# Substitutions in a nanobody designed against a universal stress protein

The target was a universal stress protein from Pelotomaculum sp. PtaB.Bin104, or possibly one domain of it.

Target sequence: MYDKILVAFDNGNQSQKALDNAIKLARSLKSKISIVTSFNISDYTLSFGEVAVRKEIEDQTRSHIEEILKSAAEKVAQEGIEVNTEILYGTPGEAIAQYAKDKNVNLIVIGSNNRNAIGRMFLGSVSNYVVHHAQRPVLVIRE

Starting nanobody, numbered sequentially along the chain: QVQLVESGGGLVQPGRSLRLSCAASGYPVSRYVMAWYRQAPGKQRELVASILTSGKTPYADSVKGRFTISRDNGKNTVYLQMNSLKPEDTAVYYCNVLNMSYWGQGTQVTVSS

Co-folded model of the target and the binder:
């Protein structure tokens, strides 16, 4: 039984499809949904990496992520599903896998994230990491 | 649906210029920190330039003074003007919202004599 479903969400097309699939599953299984977005502040290596510039980037990105998560959570709640949201810090794949372990998540639902130059789907770095390293079932949404 | 389409790449000689475009649909580029990344063969993808909602434009040291990021909110498009191109700039270039894992196909830039 999948009581707790985790959705990795960045408001892109694949993560929207992941959320939609998670909603369908949760309705059938009477599951709860956690929606997470990862935010890796250690990637700020640009030449304007002054503390003030880094903080401005961090604040704007955090504010945007909060807005995205609120909107996604409202969509889930409209379906009568218990939902929570969380911003995860650090390397995205690692943070998602660790959160799933720490919260005893039963299923991770994540998008494939990329297509190659000829339009074929392939796993992005985040979904690839989660599939290989998460100790929980992973559903990858490819369409 | 949210889509990002990169274009404007090509084969050019060292010292020449190219202008890359990133057309977004599904969300306004003015509301996000937009960024250009690049990935050379055998290397990890690296952040090249970003444009904040305030209009500030931080750059990687390797491109500072040569590359300019800009956006046109009316066309919902982000640009990367690349001047004084070097062979080391050869890569597939991608645009994205900063810290998002969604990626388009990118646009190939090849700088060779």
């Amino acid at each position: 039984m999948y009581d707790k479903i985790l959705v990795a969400f960045d408001n892109g097309n694949q993560s929207q499809k992941a959320l939609d699939n998670a909603i369908k599953l949760a309705r059938s299984l009477k599951s709860k949904i956690s929606i997470v977005t990862s935010f890796n502040i250690s990637d700020y290596t640009l030449s304007f990496g002054e503390v003030a510039v880094r903080k401005e980037i961090e604040d704007q990105t955090r504010s945007h992520i909060e807005e995205i998560l609120k909107s996604a959570a409202e969509k889930v709640a409209q379906e009568g599903i218990e939902v929570n949201t969380e911003i995860l810090y650090g390397t995205p794949g690692e943070a998602i896998a660790q959160y799933a372990k720490d919260k005893n998540v039963n299923l991770i639902v994540i998008g494939s994230n990329n297509r190659n130059a000829i339009g074929r789907m392939f796993l992005g770095s985040v979904s690839n990491y989660v599939v290989h390293h998460a100790q929980r079932p992973v559903l990858v949404i490819r369409e | 649906q949210v889509q990002l389409v990169e274009s404007g790449g090509g084969l050019v000689q060292p010292g020449r210029s190219l202008r890359l475009s990133c057309a977004a649909s599904g969300y306004p580029v003015s509301r996000y920190v937009m960024a250009w990344y690049r990935q050379a063969p055998g290397k990890q993808r690296e952040l090249v330039a970003s444009i904040l909602t305030s209009g500030k434009t931080p750059y990687a040291d390797s491109v500072k003074g040569r590359f300019t990021i800009s956006r046109d909110n009316g066309k919902n498009t982000v640009y990367l003007q690349m001047n004084s191109l070097k062979p080391e700039d050869t890569a597939v270039y991608y645009c994205n919202v900063l810290n998002m894992s969604y990626w388009g196909q990118g646009t190939q830039v090849t700088v060779s004599s």

All structures and outcomes here are computed predictions, not laboratory measurements.

Design 1. The substitution P58I in CDR2 left predicted binding essentially unchanged. Isoleucine lay against target Phe48 and Val53 just as proline had, suggesting that either nonpolar side chain suited this patch. The starting sequence remained the working design.

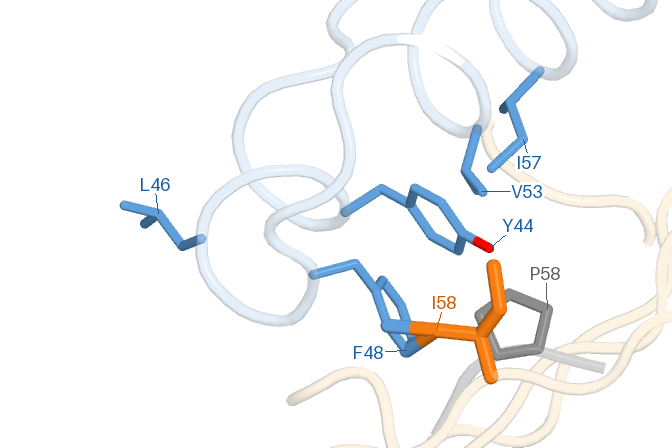
P58I near target Phe48 and Val53, with the old side chain gray, the new one orange and target residues blue. These views use one predicted model apiece and draw its polar contacts as dashes; the discussion ignores those that don't recur across predictions.

Design 2. V33Y in CDR1 came out level in the prediction. Valine had only grazed target Gln60 and Thr61, whereas the larger tyrosine reached target Ile57. The added contact brought no net gain, and valine stayed.

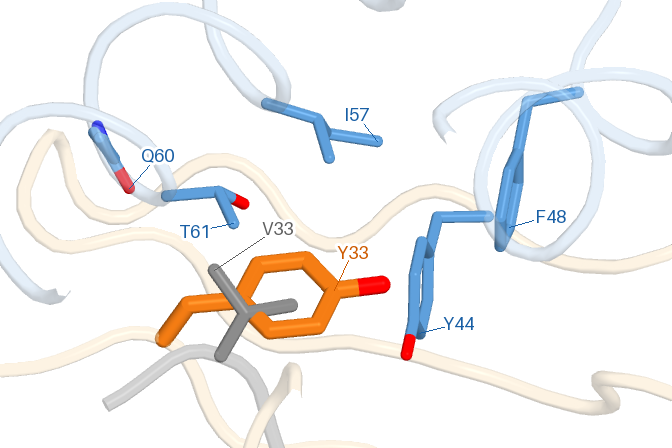
V33Y with target Ile57, Gln60 and Thr61.

Design 3. Combining P58I with Y59F in CDR2 made little predicted difference. Ile58 added target Ile57 to proline's contacts, while Phe59, like tyrosine, only brushed target Ser47 and Phe48. Binder Ser54 lost its hydrogen bond to target Glu56. Neither substitution was kept.

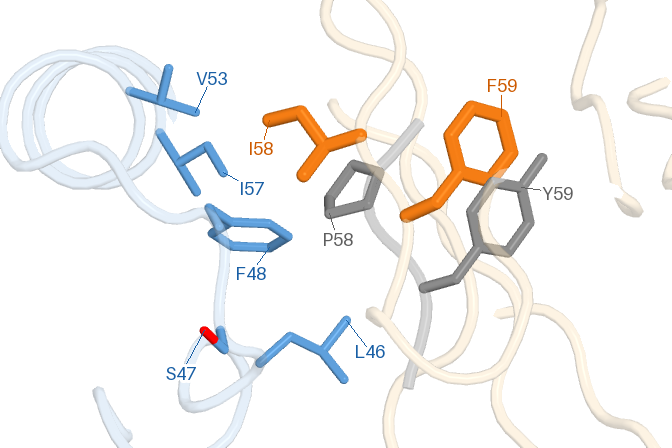
P58I and Y59F with target Ser47, Phe48, Val53 and Ile57.

Design 4. N99K in CDR3 was predicted to impair binding and was discarded. Asparagine had rested against target Phe39, but with lysine the complex could not be modelled reliably. A long, charged side chain may have been hard to accommodate there.

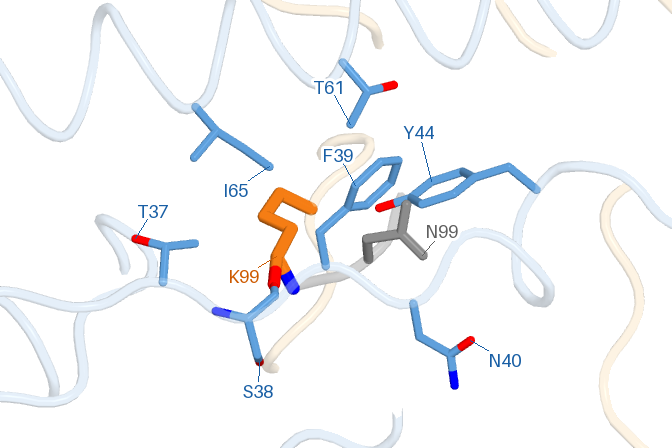
N99K with target Ser38, Phe39, Tyr44 and Thr61.

Design 5. L98T in CDR3 came out ahead in the prediction and became the working design. Threonine preserved leucine's contact with target Tyr44. Binder Leu47 now also met that ring, binder Asn99 reached target Thr61, and binder Tyr102 gained a hydrogen bond to the backbone of target Asp10. The shorter side chain may have let its neighbors settle closer.

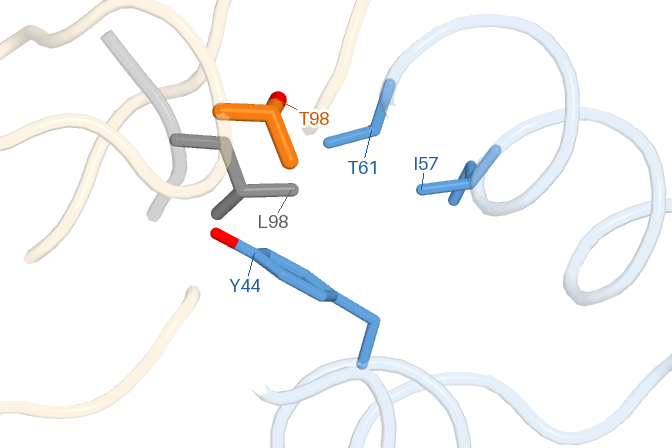
L98T with target Tyr44, Ile57 and Thr61.

Design 6. With K56H in CDR2, the design fell behind in the prediction, and lysine was retained. Lysine made only marginal contact with target Glu56 in the working design, and the variant gave no dependable structure. Histidine, shorter and mostly uncharged, may have complemented that acidic residue less well.

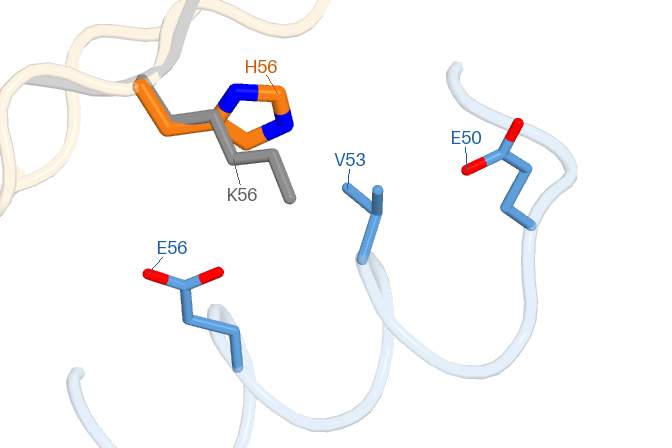
K56H with target Glu50, Val53 and Glu56.

Design 7. P58I together with N99R was predicted to impair binding severely and was dropped. Binder Asn99 had fitted against target Phe39 and Thr61, hydrogen bonding to the backbone of target Ser38 and, through its own backbone, to target Tyr44. The variant could not be placed with confidence. Since P58I had been neutral earlier and Lys99 unfavorable, arginine was the likelier cause.

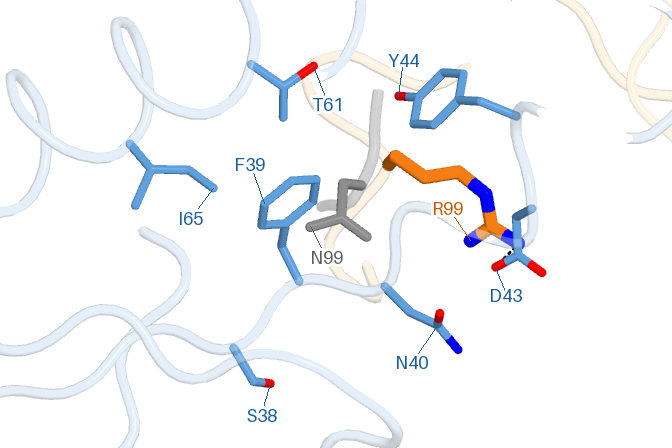
N99R with target Ser38, Phe39, Tyr44 and Thr61.

Design 8. The CDR1 pair P28T and V33I was predicted to improve binding, and both entered the working design. Neither residue at position 28 touched the target consistently. Ile33 kept valine's contact with target Gln60 and extended to target Ile57, while binder Tyr32 gained a hydrogen bond to target Glu67. Some CDR3 contacts were exchanged for others. Extra nonpolar packing plausibly helped, although Tyr33 had reached the same isoleucine without benefit and Thr28 may have contributed.

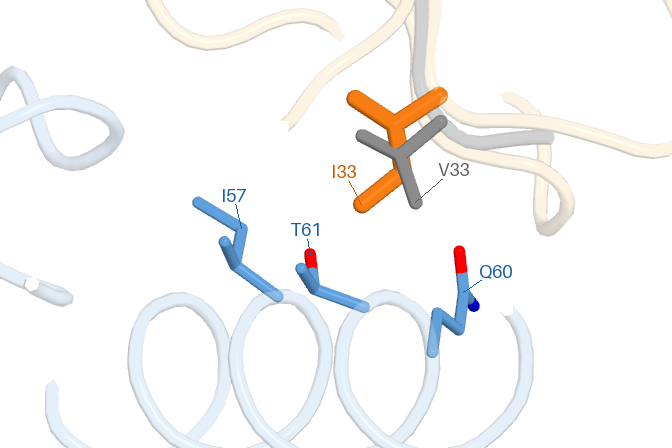
V33I with target Ile57, Gln60 and Thr61.

Design 9. Y27F and Y32G, both in CDR1, came out behind in the prediction and were rejected. Phe27 still touched target His64 but lacked the hydroxyl for tyrosine's hydrogen bond to it. Gly32 gave up both the packing against target His64 and the hydrogen bond to target Glu67. Either loss could have weakened the hold on this helix.

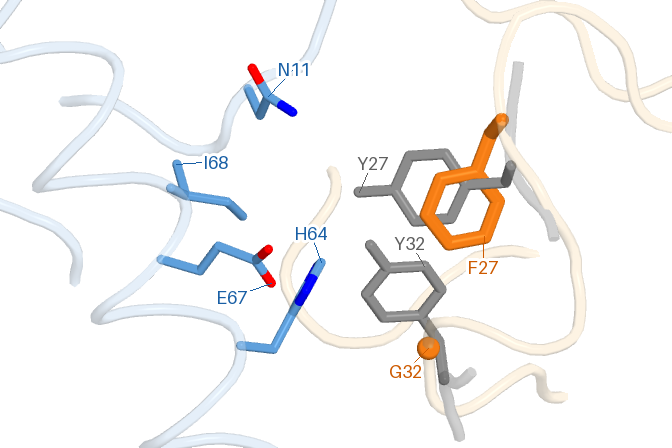
Y27F and Y32G with target Asn11, His64 and Glu67.

Design 10. Pairing Y27F with the reversion I33V was predicted to impair binding, so the working design stood. Phe27 had no stable contact in place of the hydrogen bond to target His64, and Val33 fell short of target Ile57. Binder Arg31 and Tyr32 also lost their polar links to target Glu67, suggesting a wider loosening of CDR1.

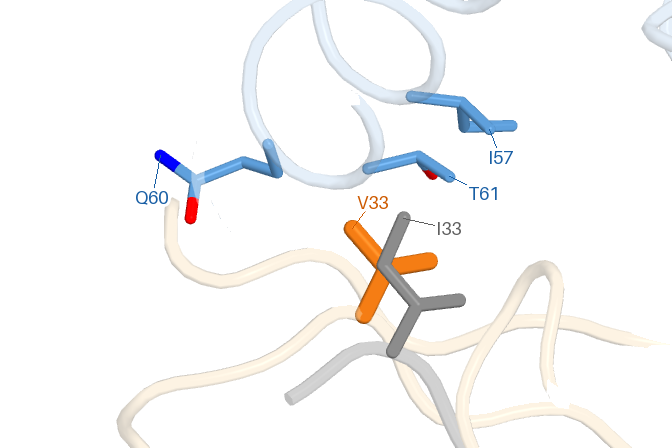
I33V with target Ile57, Gln60 and Thr61.

Design 11. L52R in CDR2 came out far behind in the prediction and was abandoned. Leucine had packed against target Glu56 and Ile57; arginine yielded no reliable complex. Despite the nearby acid, the site appeared to favor a compact hydrophobic side chain over a long, charged one.

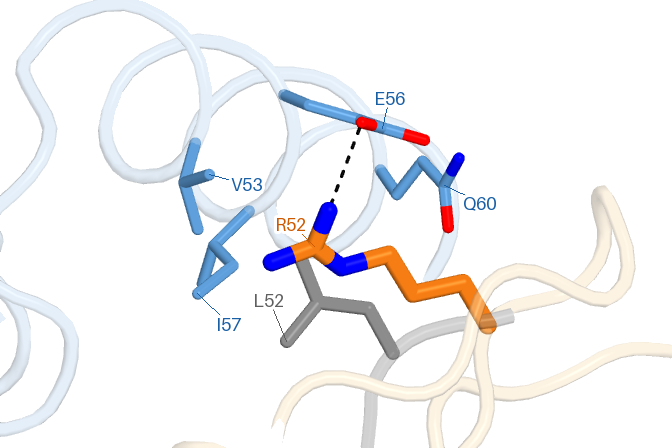
L52R with target Val53, Glu56, Ile57 and Gln60.

Design 12. I33Q with P58F was predicted to impair binding sharply, and neither was adopted. Binder Ile33 had contacted target Ile57 and Gln60, and binder Pro58 target Leu46 and Val53. The variant's arrangement was uncertain, so polarity at 33, bulk at 58, or both could have been responsible.

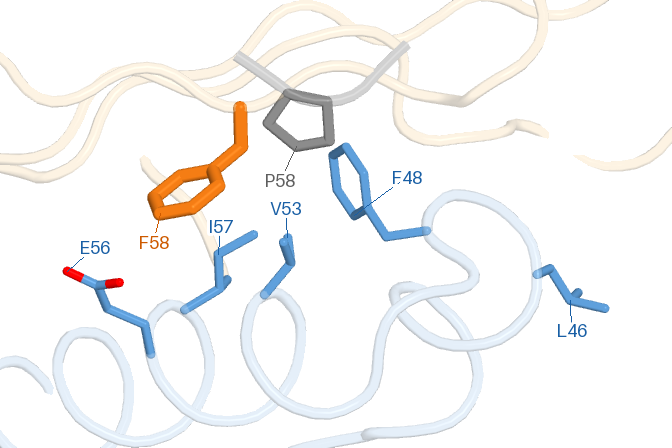
P58F with target Leu46, Phe48, Val53 and Ile57.

Design 13. R31Y in CDR1, combined with Y59F, finished behind in the prediction and was set aside. Tyr31 formed no lasting contact to replace arginine's salt bridge with target Glu67, while position 59 remained at the fringe of the interface. Because Y59F had appeared in a neutral pair earlier, the lost charge pairing was the more plausible explanation.

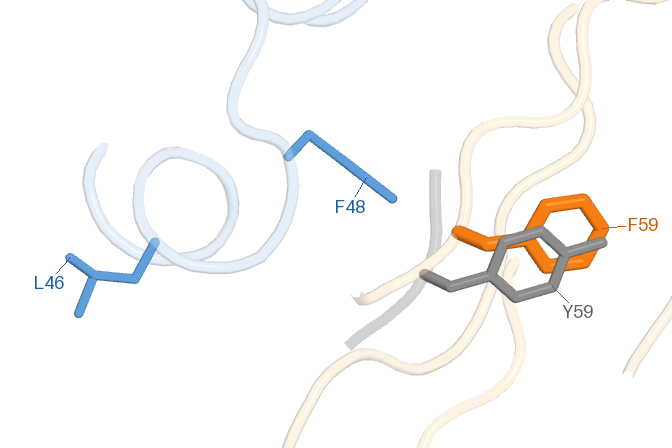
Y59F with target Leu46 and Phe48.

Design 14. Y59L was predicted to improve binding greatly and joined the working design. Tyrosine had skimmed target Leu46 and Ser47, and leucine skimmed only the former, so local contacts did not explain the gain. Farther away, the backbone of binder Val2 hydrogen bonded to target Asn13, binder Met100 met target Gly12, and binder Asn99 traded target Ile65 for Phe39. The nanobody may have seated itself slightly differently.

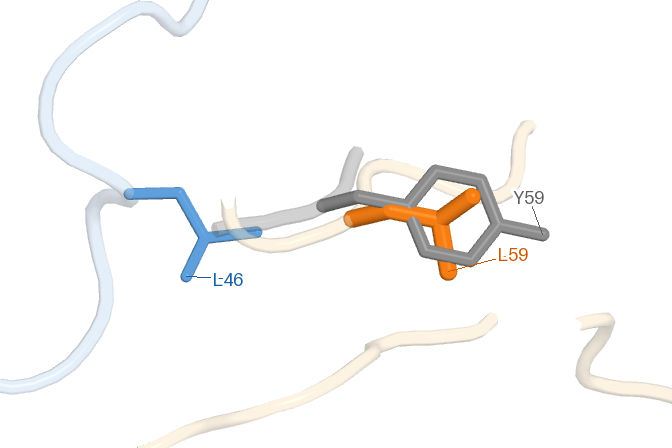
Y59L with target Leu46.

Design 15. K56R with T98I produced no appreciable change in the prediction and was not carried forward. Arginine preserved the salt bridge that lysine now made with target Glu56, consistent with a preference for positive charge. Ile98, which branches near the backbone as threonine does, kept the contact with target Tyr44 but lost target Thr61.

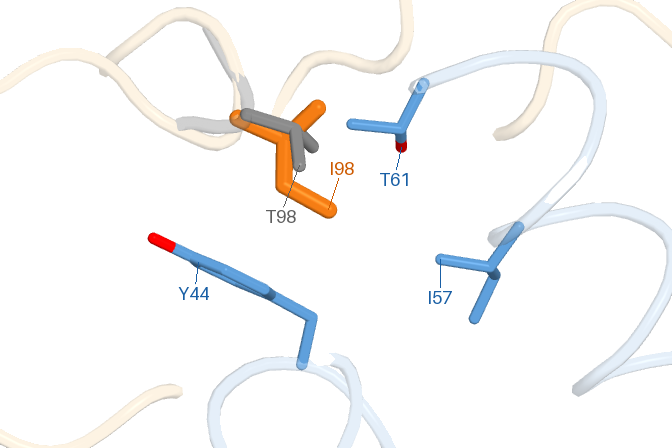
T98I with target Tyr44, Ile57 and Thr61.

Design 16. The combination of I33V and N99D fell far behind in the prediction and was discarded. Val33 again missed target Ile57. Asp99 kept its backbone hydrogen bond to target Tyr44 but lost asparagine's packing and its bond to the backbone of target Ser38. Aspartate lacks the amide hydrogen bond donor and adds a charge, which may have suited this site poorly, though the reversion could share responsibility.

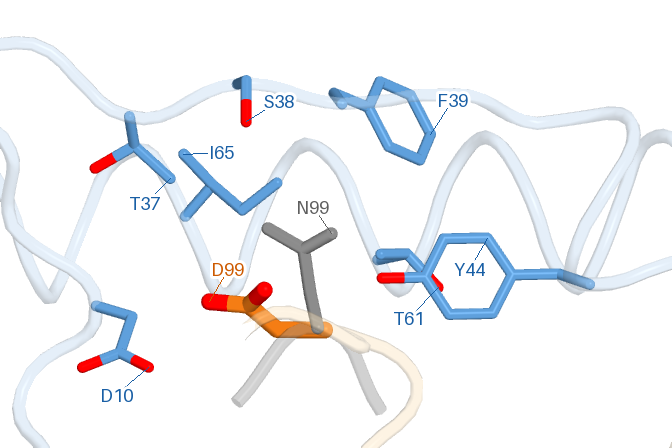
N99D with target Ser38, Phe39, Tyr44 and Thr61.

Design 17. Y32S and M100H together were predicted to impair binding substantially, and neither was retained. Ser32 scarcely reached target His64 and lost tyrosine's interactions with target Glu67. In CDR3, His100 only grazed target Asp10, whereas methionine had lain against target Gly12. Binder Asn99 also lost its hydrogen bond to target Ser38, so disruption in either loop could have mattered.

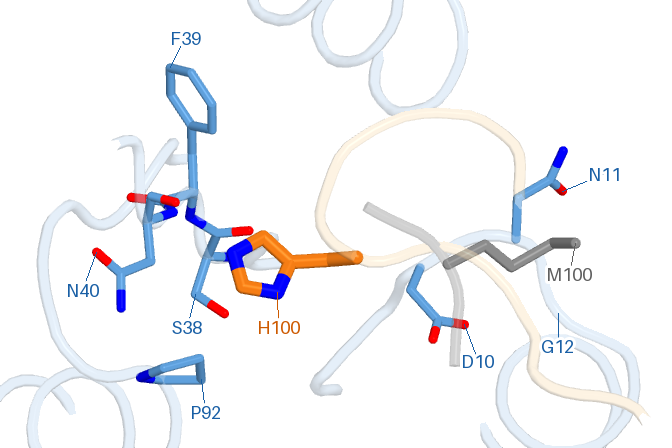
M100H with target Asp10, Asn11 and Gly12.

The best design overall was design 14, carrying P28T, V33I, Y59L and L98T. It came out far ahead of the starting nanobody in the prediction, with a confidently modelled interface.

Final sequence: QVQLVESGGGLVQPGRSLRLSCAASGYTVSRYIMAWYRQAPGKQRELVASILTSGKTPLADSVKGRFTISRDNGKNTVYLQMNSLKPEDTAVYYCNVTNMSYWGQGTQVTVSS

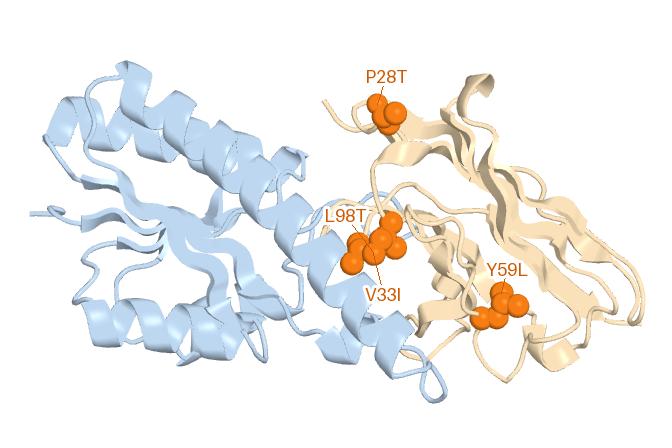
The final complex, with the target pale blue, the binder pale orange and the side chains that differ from the start as orange spheres.

Along the target helix bearing Glu56, Ile57, Gln60, His64 and Glu67, the predictions favored aliphatic packing flanked by polar partners. Binder Ile33 and Leu52 covered target Ile57, binder Thr53 hydrogen bonded to target Gln60, and lysine or arginine at binder position 56 paired with target Glu56. Binder Tyr27 and Tyr32 supplied rings and hydroxyls for target His64 and Glu67. Designs that replaced either tyrosine or binder Arg31 fell behind, though each carried a second substitution.

Around target Ser38, Phe39, Tyr44 and Thr61, the predictions favored a small, neutral amide at binder position 99 and threonine over leucine at 98. Binder Met100 through Tyr102 contacted the target stretch from Asp10 to Gln14. At the interface edge, they favored leucine over tyrosine at binder position 59 and tolerated proline or isoleucine at 58. They argued against charge at binder position 99, arginine at 52, histidine at 56 and, less certainly, glutamine at 33, phenylalanine at 58 and histidine at 100.